Nanobody variants against Protein ApaG

The starting design is a 122-residue nanobody (VHH) modelled against the strands and an adjoining loop of Protein ApaG from Bdellovibrio bacteriovorus. All structures and binding outcomes here are computed, with nothing measured experimentally.

Target sequence: MQKTSIPDFQITAKVVYVPSESRPDEGYHFFAYKITITNTGSTPAQLMSRHWVITDALGKKEEVRGPGVVGLQPKIQPGQTFEYDSACPLTTSTGSMVGRYFFVGESGESFSVEVPEFYLIAPLALH

Starting nanobody: QWQLVESGGGLVQAGGSLRLSCTASGFKNLLPYIGWYRQTAGNEREWVAFIYLLGTAHYADSVKGRFTISRDNAKNTVYLQMNSLKPEDTAVYYCATDEKGFGLLILDADYWGQGTPVTVSS

Predicted complex (target, then binder):
């Protein structure tokens, strides 16, 4: 087993279905999500870009790439947490997101951190 | 068509307060974020604050502790409470957004308001 002094990050996602912004009769389901990014490593790193793959219930995929996280490229110190919210509208009442954040470390090295797949589920879709 | 309308700017003495409003209309959906930016004559626009859909907010270092951003999603309106104003806060203040929710860097917002001027006298 190989352990190195590389940046380590913990990422969580909390999903909220927003009924007031959704139009289920028109196939429009509005999800909000809060991402929490915590540097559990020993060195700072700057979040440079993100990549999301969004899959709806019909298996249709959409990819989103962009710099930063909704307008920001935070430099996250050891022990520091950065939070942001965003939205993901779907044409089905369920779907999923899986992603990756790309960082530049203190020495200029590039690395990435996976965001494990999380699910977008409208309340009525649980029946 | 879409509209972002800023209001609340004006003349105020140093140490005073102003509250800016930005009202969005004509967008299909609740905007995932609305940000405030400012520009002084002869300089590039600089970011001031963001507020996201669920209320998470971030501030530029130059305004932390003095400015507070909030939003009222029912009115699609964002407020910037500016306290302890300094002459260097003098600028035209703009709100801006990106409808897709997977936004660009701070200065790459797709939709911009016309601006509301703020003057802080010493």
């Amino acid at each position: 087993m190989q352990k190195t002094s590389i940046p380590d990050f913990q990422i969580t996602a909390k999903v909220v279905y927003v009924p007031s912004e959704s139009r289920p009769d028109e196939g429009y389901h509005f999800f909000a999500y809060k991402i929490t990014i915590t540097n559990t490593g020993s060195t700072p790193a700057q979040l440079m870009s993100r990549h999301w793959v969004i899959t709806d219930a019909l298996g249709k995929k959409e990819e989103v790439r962009g710099p930063g996280v909704v307008g920001l490229q935070p430099k996250i110190q050891p022990g520091q947490t950065f939070e942001y919210d965003s939205a993901c509208p779907l044409t089905t009442s369920t779907g999923s997101m899986v992603g990756r954040y790309f960082f530049v470390g203190e020495s200029g090295e590039s690395f990435s951190v996976e965001v494990p797949e999380f699910y977008l589920i409208a309340p009525l879709a649980l029946h | 068509q879409w509209q972002l309308v800023e209001s609340g700017g004006g003349l105020v003495q140093a140490g005073g307060s102003l509250r800016l409003s930005c009202t969005a209309s004509g967008f299909k959906n609740l905007l995932p974020y609305i940000g405030w930016y400012r520009q002084t004559a002869g300089n590039e626009r600089e970011w001031v604050a963001f507020i996201y859909l669920l209320g998470t907010a971030h501030y530029a270092d130059s305004v932390k502790g003095r400015f507070t951003i909030s939003r009222d999603n029912a009115k699609n309106t964002v407020y910037l409470q500016m306290n302890s104003l300094k002459p260097e806060d003098t600028a035209v203040y703009y709100c801006a957004t990106d409808e897709k929710g997977f936004g660009l860097l701070i200065l790459d917002a797709d939709y911009w308001g016309q601006g509301t001027p703020v003057t802080v006298s010493s």

Numbering runs sequentially along each chain, with no antibody scheme applied. The binder's CDR2 lies along the target strand from Phe82 to Ala87, hydrogen bonding to Glu83 and Asp85. CDR1 reaches target Glu21 and Tyr28, while CDR3 meets target Val64 and the loop around Gly71.

What is the call on L53N + L104I: keep, cut, or indifferent?

Prediction: Indifferent; computed binding is flat, and the starting design remains the current lead. In CDR2, Leu53 rests against target Phe30, Ala32, Ser86 and Ala87, whereas Asn53 hydrogen bonds to the Ser86 backbone. In CDR3, Ile104 preserves the main-chain bond to target Gly71. The new polar contact may offset the lost packing, though the pair's effects cannot be separated.

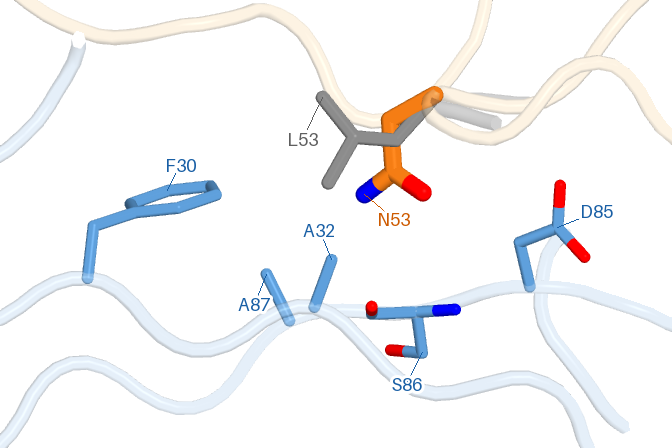
L53N is shown with the old side chain in gray, the new in orange, and target residues including Phe30, Ala32 and Ser86 in blue. Each close-up shows one of several predicted models, with close polar atoms joined by dashes; the discussion ignores those that don't recur across predictions.

Does L105I make the nanobody a weaker binder in the model?

Prediction: Yes, weaker, and it is set aside. Leu105 in CDR3 leans on target Gln73, but isoleucine only grazes target Pro67 and Gly71. Binder Tyr52 also loses its hydrogen bond to target Val70. Branching close to the backbone may fit this part of the loop poorly.

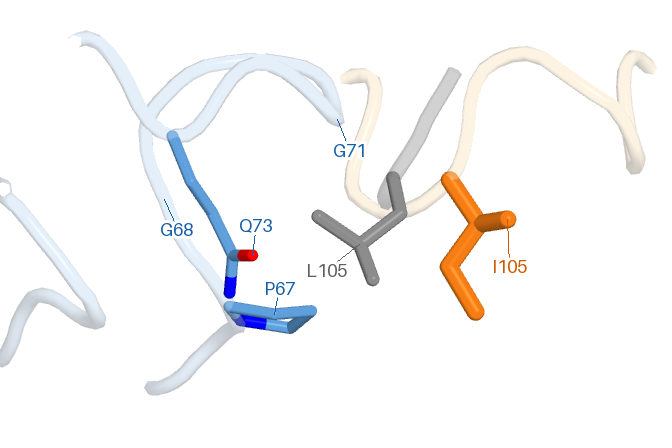
L105I is shown beside target Pro67, Gly71 and Gln73.

If P32I + L105S were made, would predicted binding suffer?

Prediction: No, it would improve, and this variant becomes the current lead. Pro32 in CDR1 has no consistent target contact, while Ile32 reaches target Ala87, a natural partner for a nonpolar side chain. Ser105 gives up leucine's contact with target Gln73 and just brushes Gly71. The benefit could come from either mutation or both.

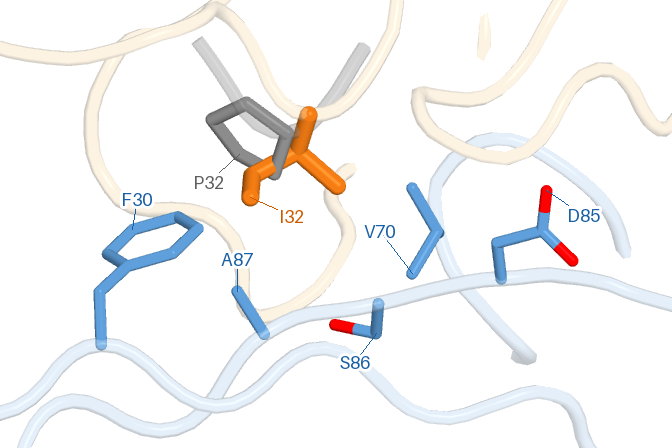
P32I is shown near target Phe30, Ser86 and Ala87.

Is the L104A variant expected to strengthen or weaken binding?

Prediction: It strengthens binding slightly and is carried forward. Leu104 makes a main-chain hydrogen bond to target Gly71, whereas Ala104 has no lasting contact with the target. Binder Phe50 also leaves target Gly71. These losses do not explain the gain, but they suggest that a large side chain is unnecessary here.

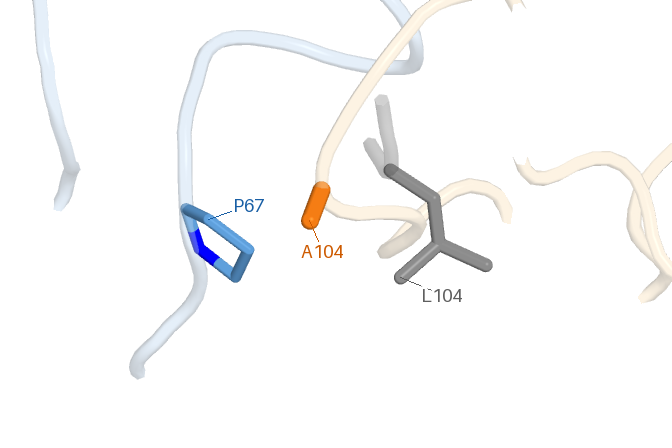
L104A is shown near target Pro67, with the old binder laid onto the new pose.

If H58W were adopted, would it be worth keeping?

Prediction: No, modelled binding declines. His58 in CDR2 sits against target Leu72 and Phe82 and hydrogen bonds to the Glu83 backbone. Tryptophan retains Phe82 and the bond but loses Leu72, as does binder Phe50. The larger ring may disturb the fit against the target loop, and new contacts from binder Phe102 apparently do not compensate.

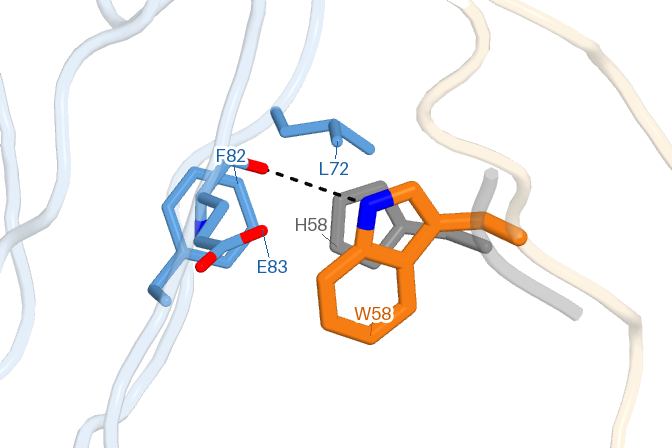
H58W is shown with target Leu72, Phe82 and Glu83.

How should H58K be called: keep, cut, or indifferent?

Prediction: Cut; computed binding worsens. Lysine also keeps the contact with target Phe82 and the bond to Glu83 while losing Leu72. Farther off, binder Ile32 parts from target Ser86 and Ala87. A flexible, charged chain seems a poor substitute for a compact ring beside these hydrophobic residues.

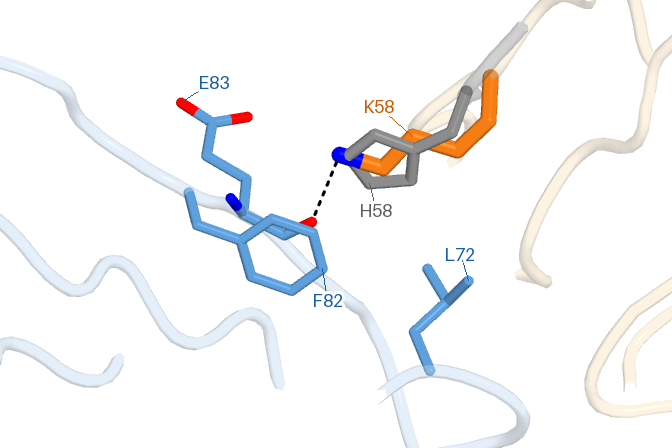
H58K is shown against target Leu72, Phe82 and Glu83.

Does T56E + H58V weaken predicted binding?

Prediction: Yes, greatly, and the pair is dropped. Thr56 in CDR2 hydrogen bonds to target Lys34 and Asp85 and touches Glu83. The variant cannot be placed reliably on the target, so its contacts are unknown. Glutamate could be repelled by target Glu83 and Asp85, and valine lacks histidine's ring and polar atoms, but neither mutation can be blamed alone.

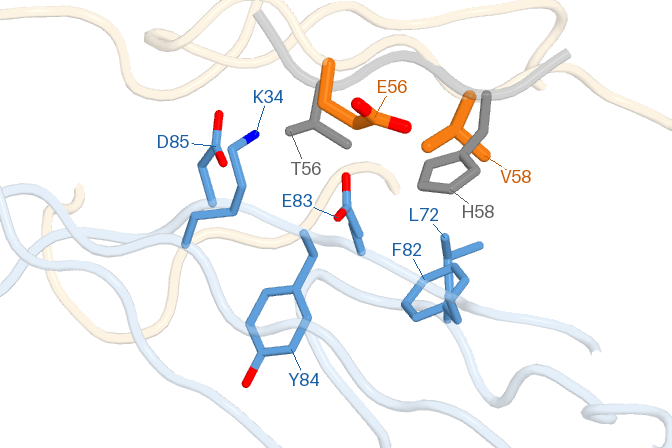
T56E + H58V is shown with target Lys34, Leu72, Phe82, Glu83 and Asp85.

Is N29Y expected to strengthen binding or weaken it?

Prediction: Neither; binding stays about the same, and the current lead stands. Asn29 in CDR1 hydrogen bonds to target Tyr28, which the new tyrosine only skims. Packing appears elsewhere, including binder Trp47 on target Leu72, so the bond may be either dispensable or compensated.

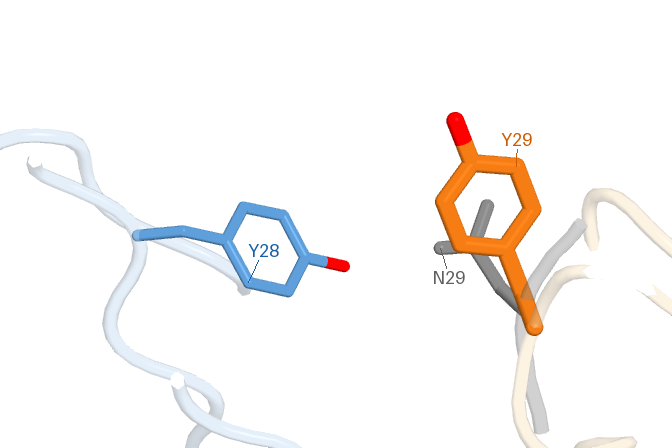
N29Y is shown next to target Tyr28.

Would H58L be worth keeping for binding purposes?

Prediction: No, computed binding falls steeply. Leucine still touches target Phe82 but loses both Leu72 and the hydrogen bond to Glu83. The nanobody shifts, with its Lys100 forming a salt bridge to target Glu21 and its Ile32 leaving target Ala87. Tryptophan and lysine keep the Glu83 bond, which may be why they cost less.

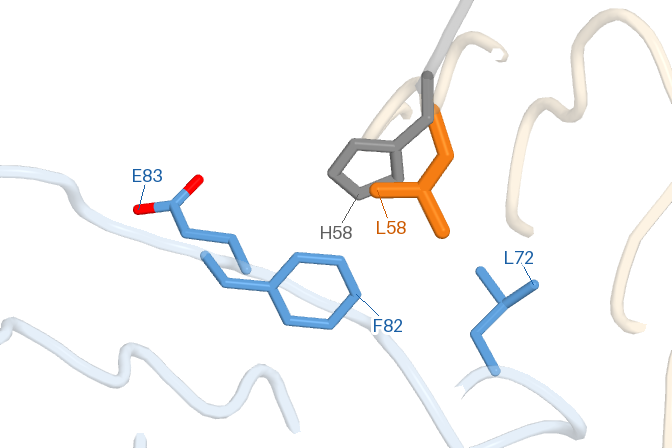
H58L is shown beside target Leu72, Phe82 and Glu83.

Keep, cut, or indifferent: where does L54H fall?

Prediction: Cut; modelled binding is far worse. Leu54 in CDR2 nestles against target Ala32, Tyr33 and Asp85, and its backbone bonds to Asp85. No trustworthy arrangement of the complex emerges with histidine. A polar, rigid ring plausibly fits badly where leucine packs across neighbouring strands.

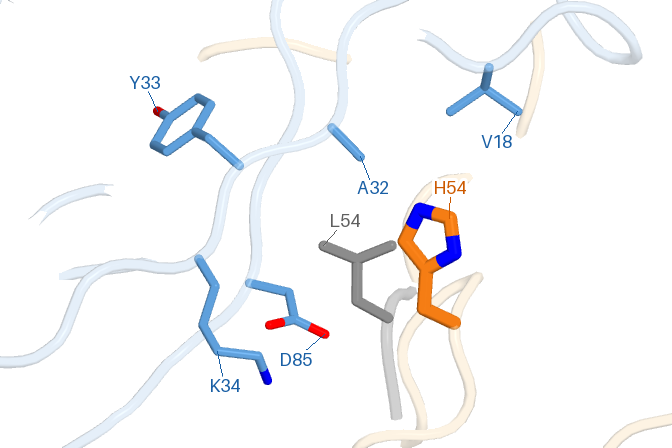
L54H is shown among target Ala32, Tyr33, Lys34 and Asp85.

Does L30M give a weaker binder in the model?

Prediction: No, binding is essentially unchanged, and Leu30 stays. This CDR1 leucine touches target Glu21. Methionine keeps that contact, adds a backbone hydrogen bond to it and reaches target Phe30. Losses elsewhere, including binder Phe50 on target Leu72 and binder Phe102 on target Val64, may cancel the benefit of the longer chain.

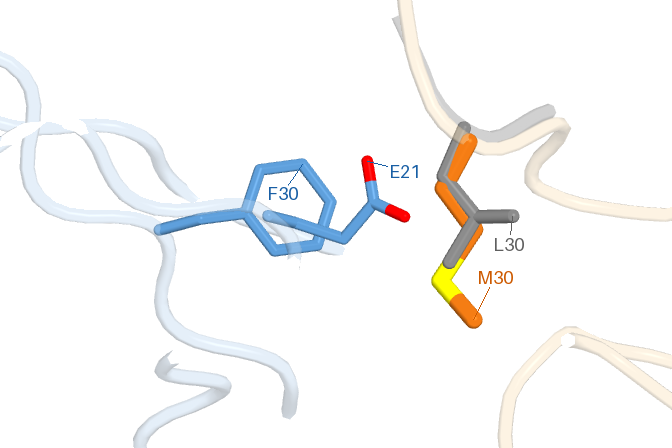
L30M is shown with target Glu21 and Phe30.

If Y52L were made, would modelled binding suffer?

Prediction: No, it would improve greatly, making this variant the current lead. Tyr52 in CDR2 lies against target Val70, Tyr84 and Asp85 and hydrogen bonds to the backbone of Val69 and Val70. Leucine keeps the packing without those bonds. Meanwhile, binder Ile106 gains a main-chain bond to target Val70, and binder Phe102 reaches target Ile54. The smaller side chain may cover the hydrophobic patch while leaving CDR3 room to settle against the target loop.

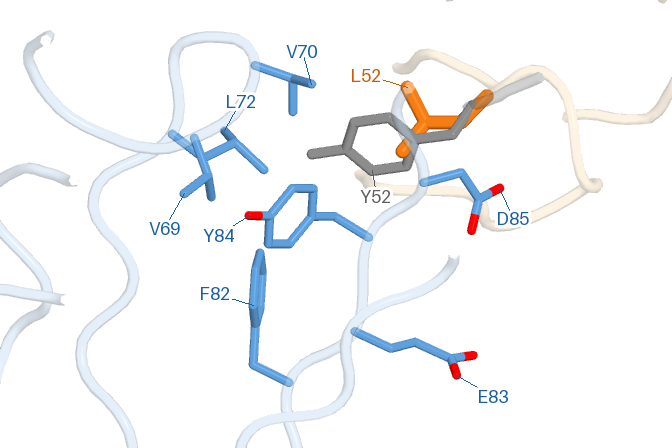
Y52L is shown with target Val69, Val70, Tyr84 and Asp85.

Is the F50Y variant predicted to strengthen or weaken binding?

Prediction: Neither; it comes out about level and is not adopted. Phe50 in CDR2 covers target Val70 and Leu72. Tyrosine does the same and adds a hydrogen bond to the Val70 backbone, but binder Ile106 loses its own bond to that residue, and binder Phe102 loses packing. This looks like an exchange of contacts with no net benefit.

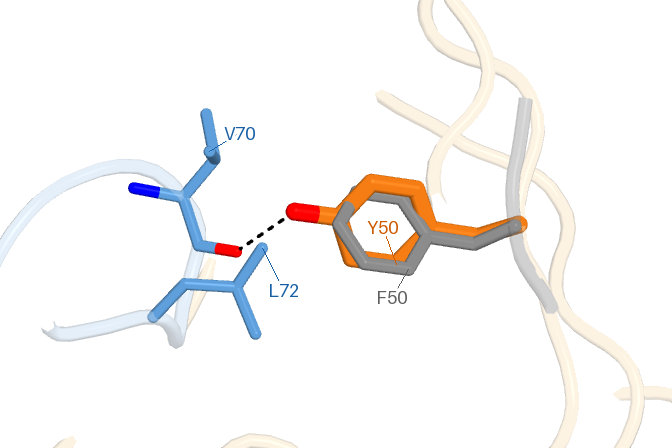
F50Y is shown against target Val70 and Leu72.

If S105A were adopted, would it earn its place?

Prediction: No, computed binding drops sharply. Ser105 lightly touches target Val70 and Gly71, while alanine rests more fully on Val70. Elsewhere, binder Gly55 loses its backbone bond to target Asp85 as binder Leu53 gains one, and binder Phe102 leaves target Ile54. The contacts do not readily explain so large a drop. Serine's hydroxyl may support the shape or solvation of CDR3.

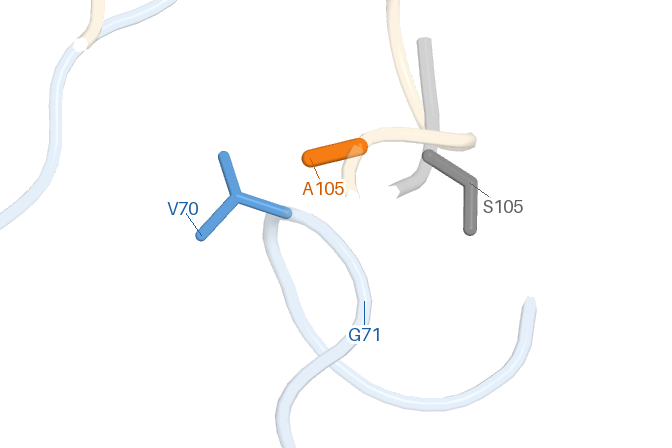
S105A is shown near target Val70 and Gly71.

What is the verdict on F102P: keep, cut, or indifferent?

Prediction: Cut; modelled binding worsens. Phe102 in CDR3 contacts target Ile54 and Val64. Proline keeps both, adds target Ala87, Cys88 and Met97, and makes a backbone hydrogen bond to target Arg50. The wider contact does not account for the decline. Proline may strain the loop, and binder Lys28 now approaches the like-charged target Arg23.

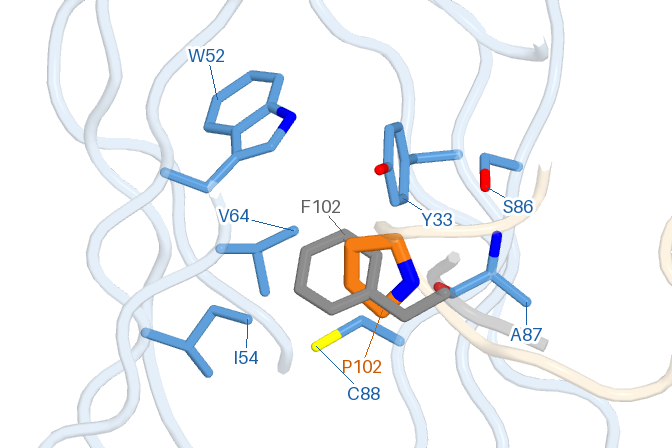
F102P is shown among target Ile54, Val64, Ala87 and Cys88.

Does I32L make the nanobody a weaker predicted binder?

Prediction: No, binding holds about steady, and Ile32 is retained. Isoleucine sits against target Ala87, whereas leucine makes only glancing contact with Ser86 and Ala87. Binder Leu53 also loses some packing. The exact fit at this position seems to matter little.

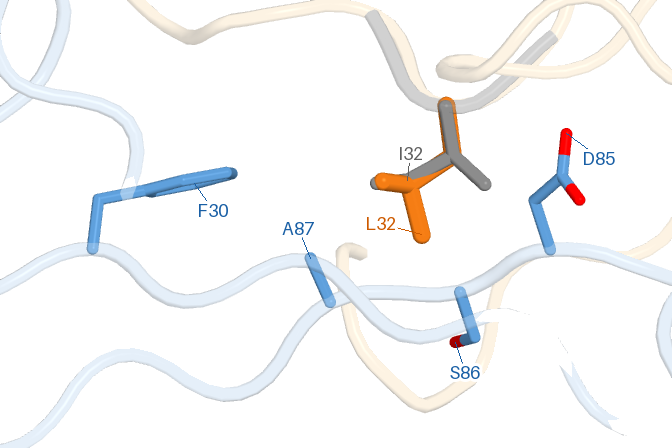
I32L is shown near target Phe30, Ser86 and Ala87.

The best design overall carries P32I + Y52L + L104A + L105S. It is predicted to bind far better than the starting design, and its interface is modelled with confidence.

Final nanobody: QWQLVESGGGLVQAGGSLRLSCTASGFKNLLIYIGWYRQTAGNEREWVAFILLLGTAHYADSVKGRFTISRDNAKNTVYLQMNSLKPEDTAVYYCATDEKGFGASILDADYWGQGTPVTVSS

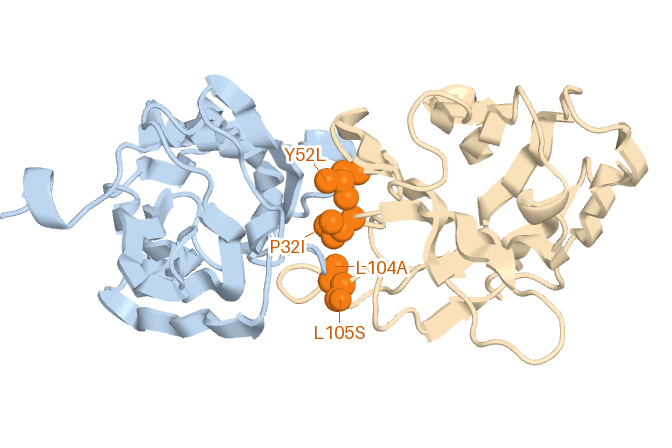
The whole final complex shows the target in pale blue and the binder in pale orange, with side chains that differ from the start as orange spheres.

What does this target want from a binder? The predictions favor an interface carried by CDR2, with the backbones of binder Leu54, Gly55 and Thr56 bonding to target Asp85. They favor nonpolar leucine at binder position 54 and retain the small, polar Thr56 beside target Lys34 and Asp85. Among the residues tried at binder position 58, only histidine is seen to combine packing on target Leu72 and Phe82 with a bond to the Glu83 backbone. Near target Val70, the preferred binder residues are leucine over tyrosine at 52, either phenylalanine or tyrosine at 50, and serine at 105. Alanine has a slight edge at binder position 104, and binder Phe102 suits target Ile54 and Val64.

The predictions tolerate the single mutations tried at binder positions 29, 30 and 32. They argue against histidine at 54, replacing His58 alone or alongside an acidic residue at 56, proline at 102, and alanine or isoleucine at 105. An added hydrogen bond or a wider contact does not reliably improve predicted binding, so each mutation is best judged with the changes it brings across the whole interface.